A nanobody against a bacterial GYD family protein

Target, a GYD family protein from Bacteria: MPTYISLINFTQKGAEAIKDGPKRLDAAKQRLRDAGAEMKAFYLVTGQYDAVSIIEAPNDEVATKLAMGTAALGFVRTQTCRAFAEDDYRKMAASL

Starting nanobody, numbered sequentially along the chain: QVQLQESGGGLVQPGGSLRLSCAASGSISSFVLLGWYRQDPGKGRELVALINNLGEIYYAGSVKGRFTISRDNAKNTVYLEMSSLKPEDTAVYYCNAERAIDDFDREEFWGQGTQVTVSS

Predicted starting complex, target first:
Amino acid sequence: MPTYISLINFTQKGAEAIKDGPKRLDAAKQRLRDAGAEMKAFYLVTGQYDAVSIIEAPNDEVATKLAMGTAALGFVRTQTCRAFAEDDYRKMAASL
Amino acid sequence: QVQLQESGGGLVQPGGSLRLSCAASGSISSFVLLGWYRQDPGKGRELVALINNLGEIYYAGSVKGRFTISRDNAKNTVYLEMSSLKPEDTAVYYCNAERAIDDFDREEFWGQGTQVTVSS
Repeated sequence: MPTYISLINFTQKGAEAIKDGPKRLDAAKQRLRDAGAEMKAFYLVTGQYDAVSIIEAPNDEVATKLAMGTAALGFVRTQTCRAFAEDDYRKMAASL
Repeated sequence: QVQLQESGGGLVQPGGSLRLSCAASGSISSFVLLGWYRQDPGKGRELVALINNLGEIYYAGSVKGRFTISRDNAKNTVYLEMSSLKPEDTAVYYCNAERAIDDFDREEFWGQGTQVTVSS
């Protein structure tokens, strides 16, 4: 299944309701599973982003719909990147 | 209890255009996600286009540059303007909408579908 990296910033609304953050994360994990996707990892981070998650999803359409729906709730803004593991990167480079 | 009703489907020649409409029985101003899907007989539904309440838009690669999604909140209607239609665009087109129930959960609504047929 394709891998995606979600780069996450909390909005003002998300920061004000930070104590509910873990509950929202649990709900997000369930929405991923219901769509045939899975959150493989989640990290609260320092730097220009507030969190990073690693997601597996069947295709770009599912990953994009999940991201758009999450952003529309108003607690986070996300950037979602299609990711290729090191083995995939090496194969792609070898075929150039 | 929101109901979605598609219209505007029909038979069109390759290269032609159609405009699909999806009328909601209630206000769509509270919907967080609106979209169009299509389905060939015997296959699952394929995402075609999405628009969220922030104005973000997604198009499937097969339709990008040819289809345009839009919404009119005053008319409670979502549109799909299709141009440069190809035989492979032949499908039943479904309207889909999602509304937030609370901070955690959403509910989803589907229309009944409208047939689009592209053939010579």

All structures and binding changes described here come from a computational model that rates predicted interfaces, and none is measured.

Mutant 1. The changes are L33P+Y58L. In the nanobody, L33 of CDR1 rests against the target's K65 and M68, while Y58 of CDR2 covers the target's E61 and T64. The pair is predicted to be severely damaging, and the model finds no reliable way to dock the mutant. Proline removes a backbone NH and may distort the strand, while leucine offers less surface than an aromatic ring. Either could be responsible, and the starting design remains the incumbent.

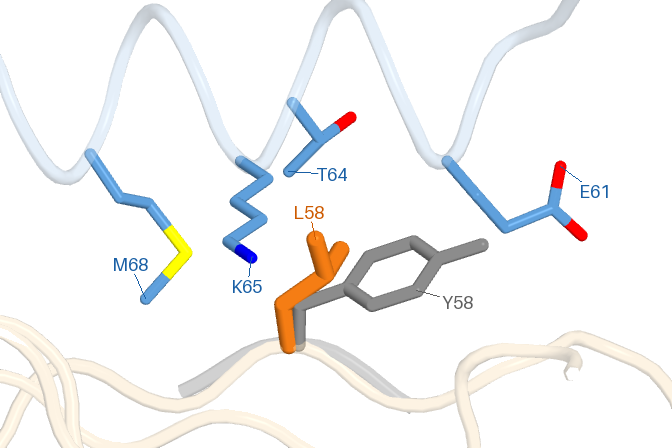
Y58L laid onto the earlier design's pose near target E61, T64, K65 and M68, with the old side chain in gray, the new one in orange and target residues in blue. Throughout, dashed lines are the polar contacts of just the one model drawn; the discussion ignores those that don't recur across predictions.

Mutant 2. N53S+L54I alters the tip of CDR2, where N53 touches target A72 and hydrogen bonds to its backbone, and L54 lies over target A71 and A72. These changes are predicted to be tolerated, with no gain, so the incumbent stays. S53 keeps the backbone hydrogen bond and I54 still meets A71, though both give up their packing against A72. A small polar group beside an aliphatic side chain seems sufficient for this alanine patch.

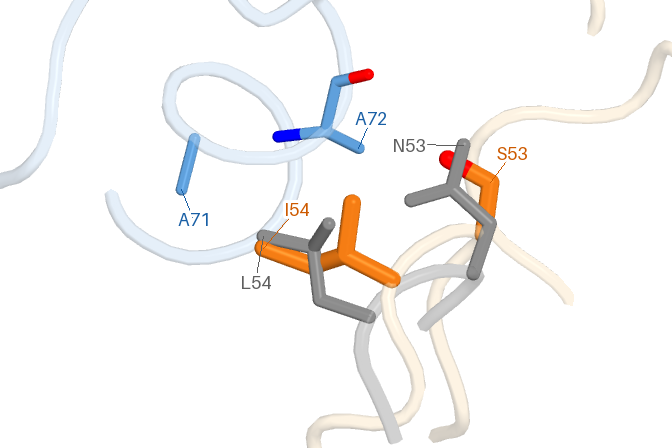
N53S+L54I beside target A71 and A72.

Mutant 3. N52R replaces a CDR2 asparagine that hydrogen bonds to the backbone of target M68 and sits against M68 and A72. The change is predicted to destabilize the complex greatly and is dropped. No credible binding arrangement emerges. Position 52 lies close to the target helix, so a long, charged arginine probably finds neither room nor a partner for its charge.

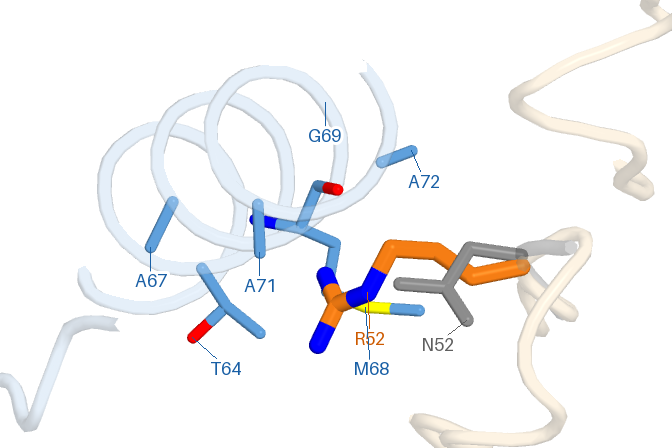
N52R laid onto the earlier design's pose, among target residues including M68, G69, A71 and A72.

Mutant 4. I51W+D103V combines changes in CDR2 and CDR3. I51 only grazes target M68, and D103 leans on target F75. Together they are predicted to be highly damaging, leaving the binding mode uncertain and the incumbent in place. Position 51 usually points into a nanobody's own core, where tryptophan could displace CDR2. Valine might instead reshape CDR3, and this mutant cannot separate the two explanations.

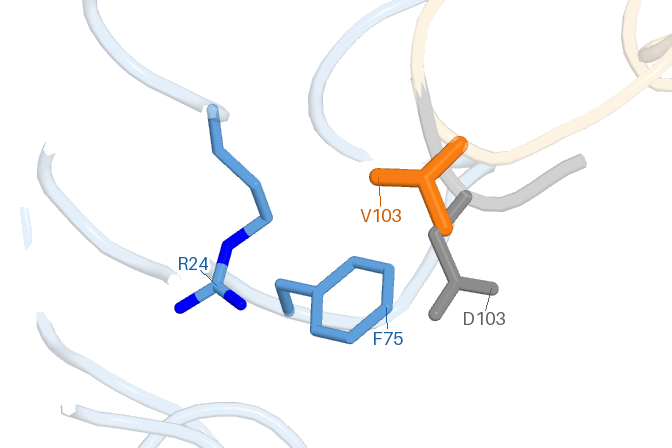
D103V with target R24 and F75.

Mutant 5. N52S changes the asparagine that bonds to the backbone of target M68 and contacts M68 and A72. Serine is predicted to be tolerated, leaving the design about level with the incumbent, which is retained. S52 lacks the hydrogen bond and only brushes those residues, so the bond appears dispensable. Read alongside N52R, this suggests that staying small and neutral matters more here than any particular contact.

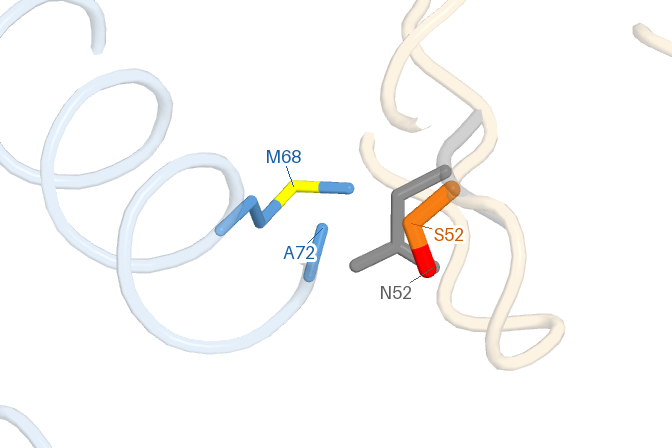
N52S next to target M68 and A72.

Mutant 6. Y58N+F104Q exchanges two aromatic residues for amides. Y58 covers target E61 and T64, while F104 in CDR3 lies on target K23 and R24 and hydrogen bonds through its backbone to target R31. The combination is predicted to destabilize the complex severely and is discarded. The model cannot place this mutant with confidence. Losing broad rings at both ends of the interface is a plausible cause, though the share of each is unknown.

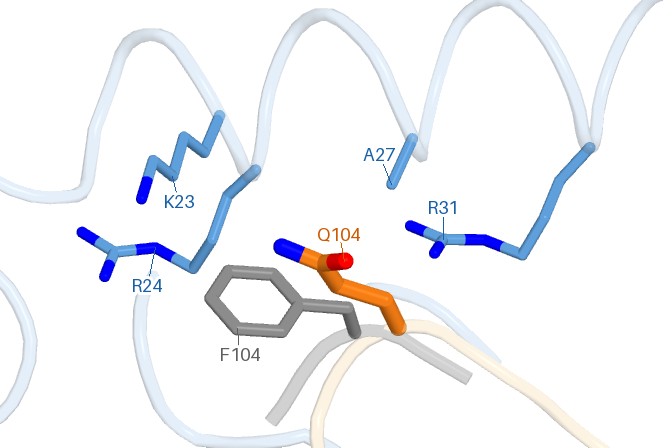
F104Q with target K23, R24, A27 and R31.

Mutant 7. D105Y+R106V changes neighbouring CDR3 residues. D105 has no lasting contact with the target. R106 hydrogen bonds to the backbone of target G69 and touches G69 and L73, but it also holds a positive charge near target R31. The pair is predicted to be advantageous, and this mutant becomes the incumbent. Y105 now rests on target A27, while V106 makes only glancing contact with L73. Relief of charge repulsion and the added aromatic contact may together outweigh the lost hydrogen bond, but neither change is tested alone.

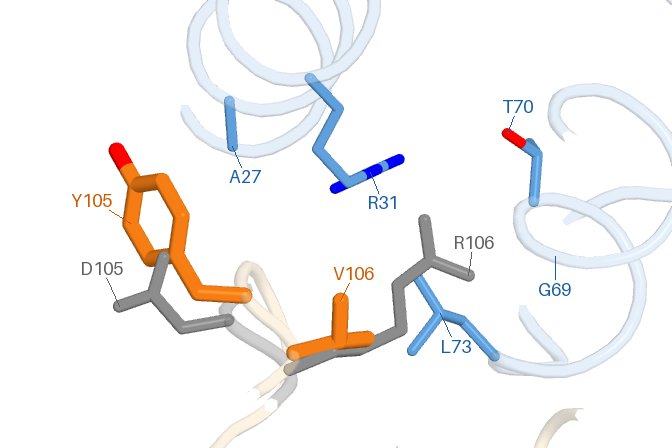
D105Y+R106V near target A27, R31, G69 and L73.

Mutant 8. In L50R+D102M, the CDR2 change replaces a leucine lying against target K65 and M68, and the CDR3 change replaces an aspartate with no steady target contact. The result is predicted to be very damaging, with no dependable model of the complex, and the incumbent stands. Arginine at 50 is the likelier culprit, since it would put a positive charge beside K65 and disturb a nonpolar contact. An effect of methionine on the shape of CDR3 remains possible.

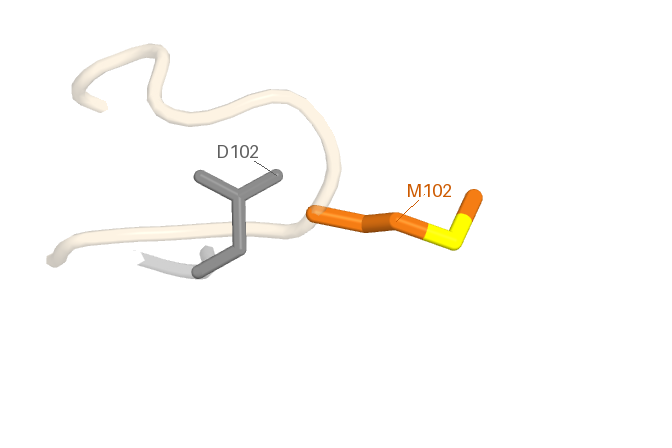
D102M laid onto the earlier design's pose, with no target residue close enough to be drawn.

Mutant 9. F104E replaces a ring that, in the incumbent, spreads across target D20, K23 and R24, while the backbone at 104 bonds to target R31. Glutamate is predicted to destabilize the complex and is not kept. E104 preserves the backbone bond, touches K23 and forms a salt bridge with it, but no longer covers D20 or R24. Elsewhere, nanobody Y105 leaves target A27, and nanobody E108 loses its salt bridge to target K65. Although this patch is largely basic, an exposed ion pair seems a poor trade for a ring that lies along the side-chain stems and may steady the whole loop.

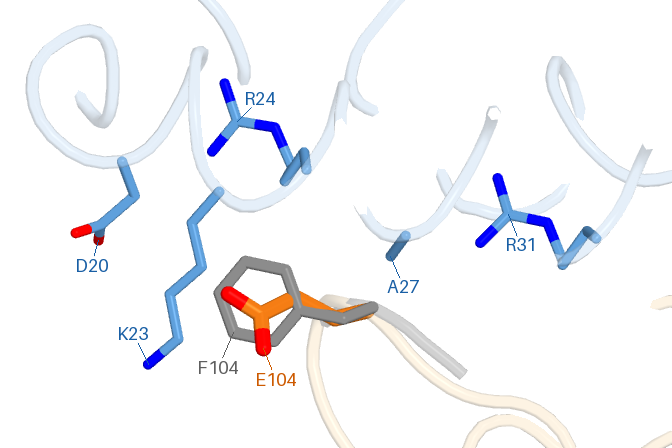
F104E with target D20, K23, R24, A27 and R31.

Mutant 10. Y58T changes the tyrosine that covers target E61 and T64 and, in the incumbent, also hydrogen bonds to E61. This change is predicted to be damaging, so tyrosine stays. T58 touches T64 and target M68 but loses E61 altogether. Threonine has a hydroxyl too, yet it is apparently too short to reach that residue. The result shows that position 58 matters by itself, which mutants 1 and 6 leave open.

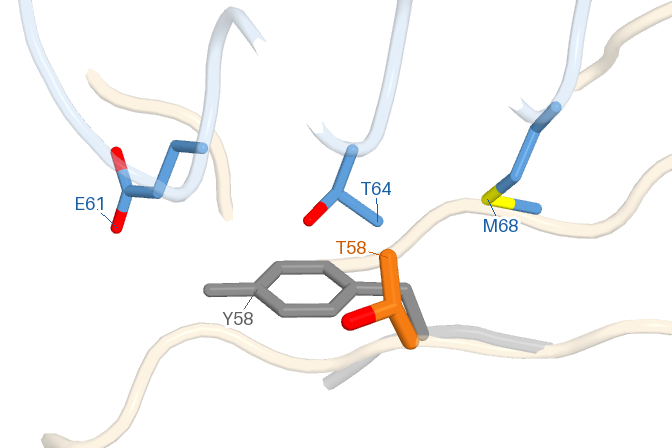
Y58T with target E61, T64 and M68.

Mutant 11. L33N+I57V alters the leucine against target K65 and M68, along with a CDR2 isoleucine that skims M68. These changes are predicted to destabilize the complex, and neither is carried forward. N33 hydrogen bonds to the K65 backbone and still meets M68, while V57 remains peripheral. Nanobody N96 gains a hydrogen bond to K65, E98 packs against that lysine, and F104 reaches target A27. However, Y58 loses its bond to target E61, and F104 leaves target D20. Since I57V is conservative, the loss of leucine's nonpolar cover over K65 is the more probable cause, despite the new hydrogen bonds.

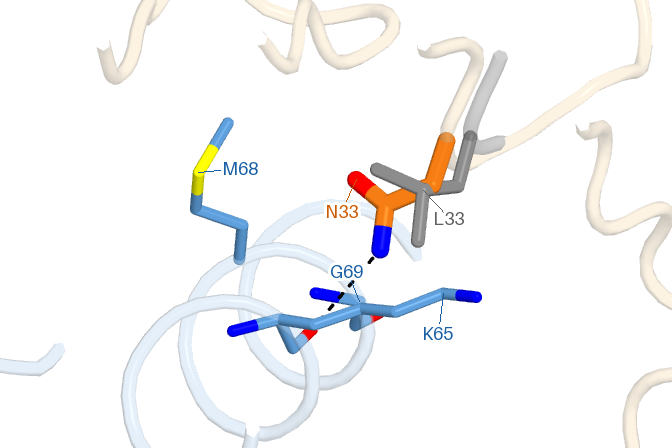
L33N with target K65, M68 and G69.

Mutant 12. N52D+N96R introduces opposite charges. N52 sits on target M68 and A72 and bonds to the M68 backbone, while N96, at the base of CDR3, makes slight contact with target K65. The mutant is predicted to be strongly damaging and is set aside. Its position on the target cannot be established. Aspartate cannot normally donate a hydrogen bond to a backbone carbonyl and is costly to bury, while arginine would bring like charge toward K65, so both changes are suspect.

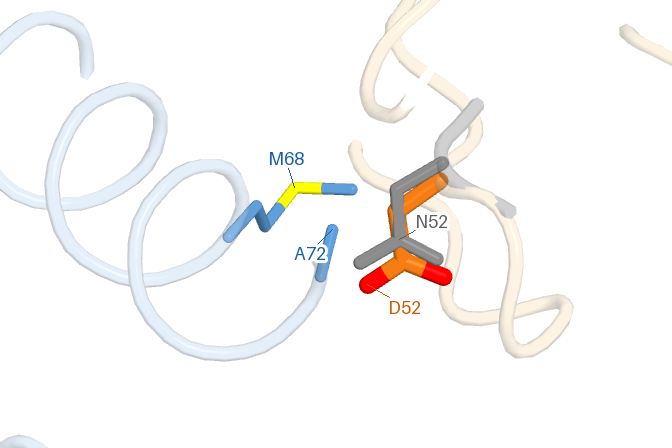
N52D beside target M68 and A72.

Mutant 13. V32I+L34H changes two CDR1 residues. V32 touches target A72, and L34 makes no consistent contact with the target. The pair is predicted to stabilize the complex, and both changes pass into a new incumbent. I32 keeps A72 and extends to target L73, while nanobody N96 gains a hydrogen bond to target K65. The extra carbon of isoleucine plausibly fills space over this nonpolar patch. H34 still has no steady target contact, so any contribution from it is presumably indirect and cannot be separated from that of I32.

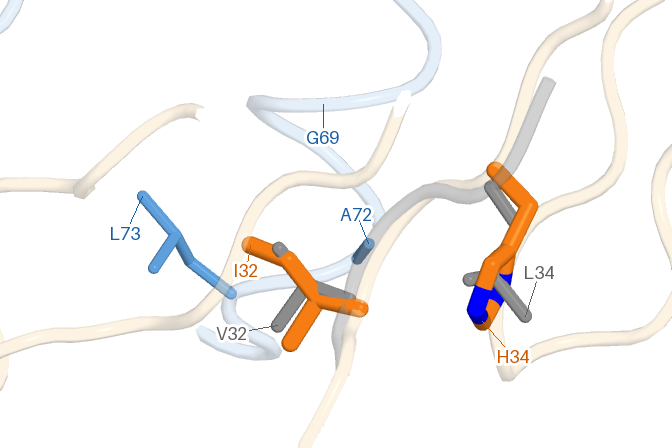
V32I+L34H with target G69, A72 and L73.

Mutant 14. L33F+L50F replaces both leucines that lie against target K65 and M68. This is predicted to destabilize the complex drastically, and the incumbent is unchanged. The model settles on no trustworthy arrangement. Phenylalanine preserves the nonpolar character, so shape is the likely problem: two rigid rings may overfill the space that the leucines share. Whether one alone would fit is untested.

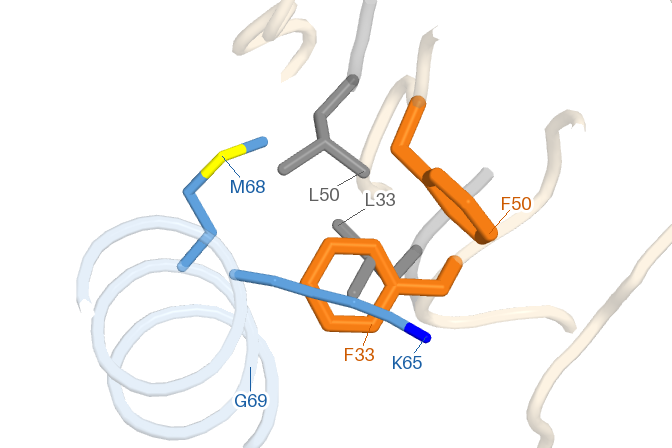
L33F+L50F around target K65, M68 and G69.

Mutant 15. E98W replaces a CDR3 glutamate that forms a salt bridge with target K65. Tryptophan is predicted to be advantageous, and the mutant takes over as incumbent. W98 lies against target R31, K65, L66 and G69, and nanobody V106 now settles onto target R31 and L73. The indole probably fills a hollow between the two helices, where glycine leaves room and the arginine and lysine stems offer nonpolar surface. K65 still has Y37, N96 and E108 of the nanobody as polar partners, which may explain why this salt bridge can be spared.

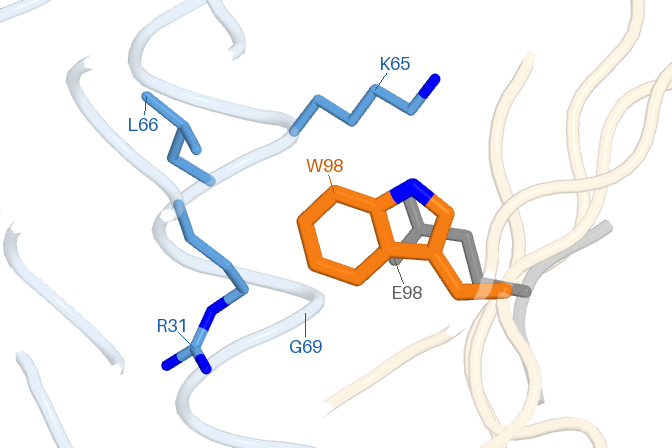
E98W with target R31, K65, L66 and G69.

Mutant 16. N52H+Y58R changes both sides of CDR2. N52 contacts target M68 and A72 and bonds to the M68 backbone, while Y58 bonds to target E61 and covers E61 and T64. The changes are predicted to be very damaging and are left behind. H52 keeps the packing without the hydrogen bond, and R58 lies on T64 and M68 instead of pairing with E61. Nanobody L47 gains a backbone hydrogen bond to E61, but N53 and L54 lose their packing on the target's A71 and A72 patch. Histidine may be lifting the loop tip while arginine forfeits the aromatic contact, though their effects are not isolated.

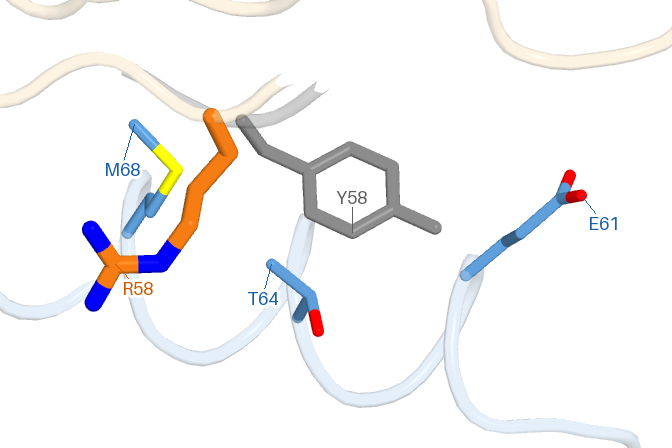
Y58R with target E61, T64 and M68.

Mutant 17. L54W+W98Y replaces the leucine over target A71 and A72 and the tryptophan against target R31, K65, L66 and G69. Together these are predicted to destabilize the complex sharply, so the incumbent holds. W54 bonds to the A71 backbone and touches A72 and target G74. Y98 hydrogen bonds to K65 and rests on it, but leaves the rest of the hollow, and nanobody V106 loses R31. Tyrosine appears to cover this site less well than tryptophan, although the added bulk at 54 could also contribute.

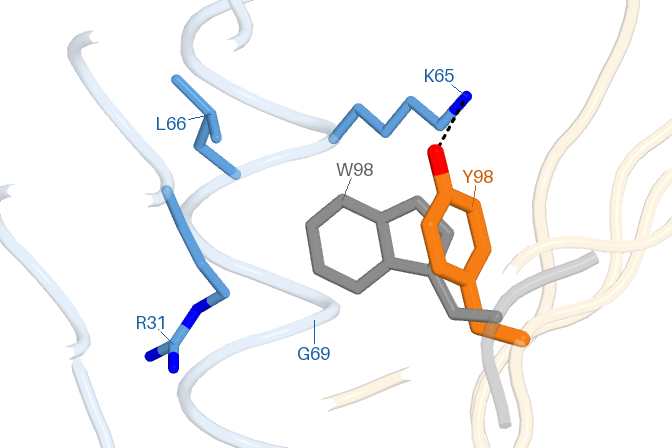
W98Y with target R31, K65, L66 and G69.

Mutant 18. I51L+L54M alters the isoleucine that grazes target M68 and the leucine on target A71 and A72. The pair is predicted to be tolerated, with essentially no change, and is not adopted. L51 stays at the fringe of M68, and M54 retains only A71. As in mutant 2, position 54 seems to accept a medium-sized nonpolar side chain even without the A72 contact.

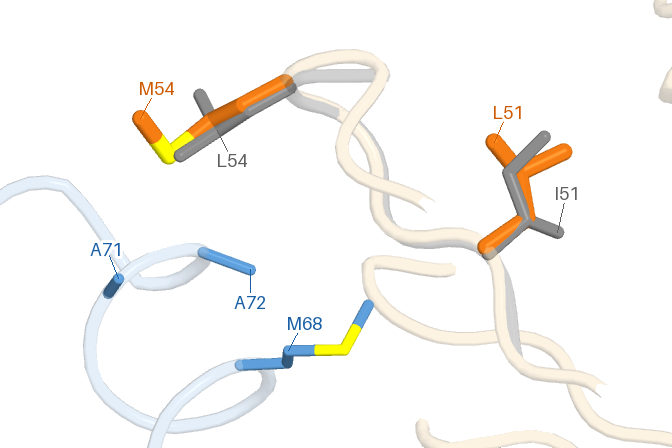
I51L+L54M near target M68, A71 and A72.

Mutant 19. Y58W replaces the tyrosine that hydrogen bonds to target E61 and covers E61 and T64. Tryptophan is predicted to be tolerated, performing about as well as the incumbent without displacing it. W58 covers the same residues but lacks the hydrogen bond. Taken with Y58T, this suggests that a broad aromatic face reaching E61 matters more than the hydroxyl.

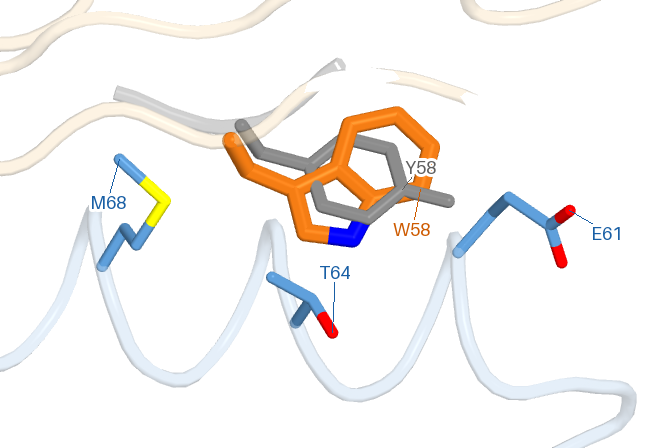
Y58W with target E61, T64 and M68.

The best design overall is mutant 15, which carries V32I+L34H+E98W+D105Y+R106V. It is predicted to bind far better than the starting nanobody, and its interface is modelled with confidence.

Final nanobody: QVQLQESGGGLVQPGGSLRLSCAASGSISSFILHGWYRQDPGKGRELVALINNLGEIYYAGSVKGRFTISRDNAKNTVYLEMSSLKPEDTAVYYCNAWRAIDDFYVEEFWGQGTQVTVSS

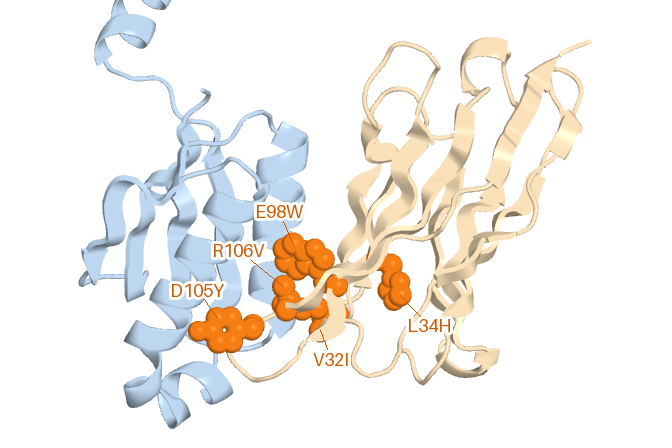
The whole final complex, with the target in pale blue, the nanobody in pale orange and the side chains that differ from the start as orange spheres.

The predictions favor a binder that covers the target helix running from E61 to L73 with well-fitted nonpolar side chains, while CDR3 reaches across to the helix bearing K23, R24 and R31. Target K65 and M68 form the centre. The favored designs hold them with leucines at nanobody positions 33 and 50, and keep Y37, N96 and E108 as polar partners for the lysine, although Y37 and E108 are never varied.

Around that centre, the predictions favor large rings on the nanobody: tryptophan at 98 between target R31 and L66, phenylalanine at 104 across target D20, K23 and R24, and tyrosine or tryptophan at 58 over target E61 and T64. They also favor I32 against target A72 and L73, and Y105 with V106 near target A27 and R31, though this support comes from paired changes. The CDR2 tip suits a small neutral residue at 52, asparagine or serine at 53, and leucine, isoleucine or methionine at 54.

The predictions argue against a long or charged residue at nanobody position 52, a short one at 58, and trading the ring at 104 for a salt bridge. With less certainty, they discourage proline or a polar residue at 33, rings at both 33 and 50, and positive charge beside target K65 or R31. Across these mutants, close nonpolar cover of the target's side chains generally does more for predicted binding than an added hydrogen bond or ion pair.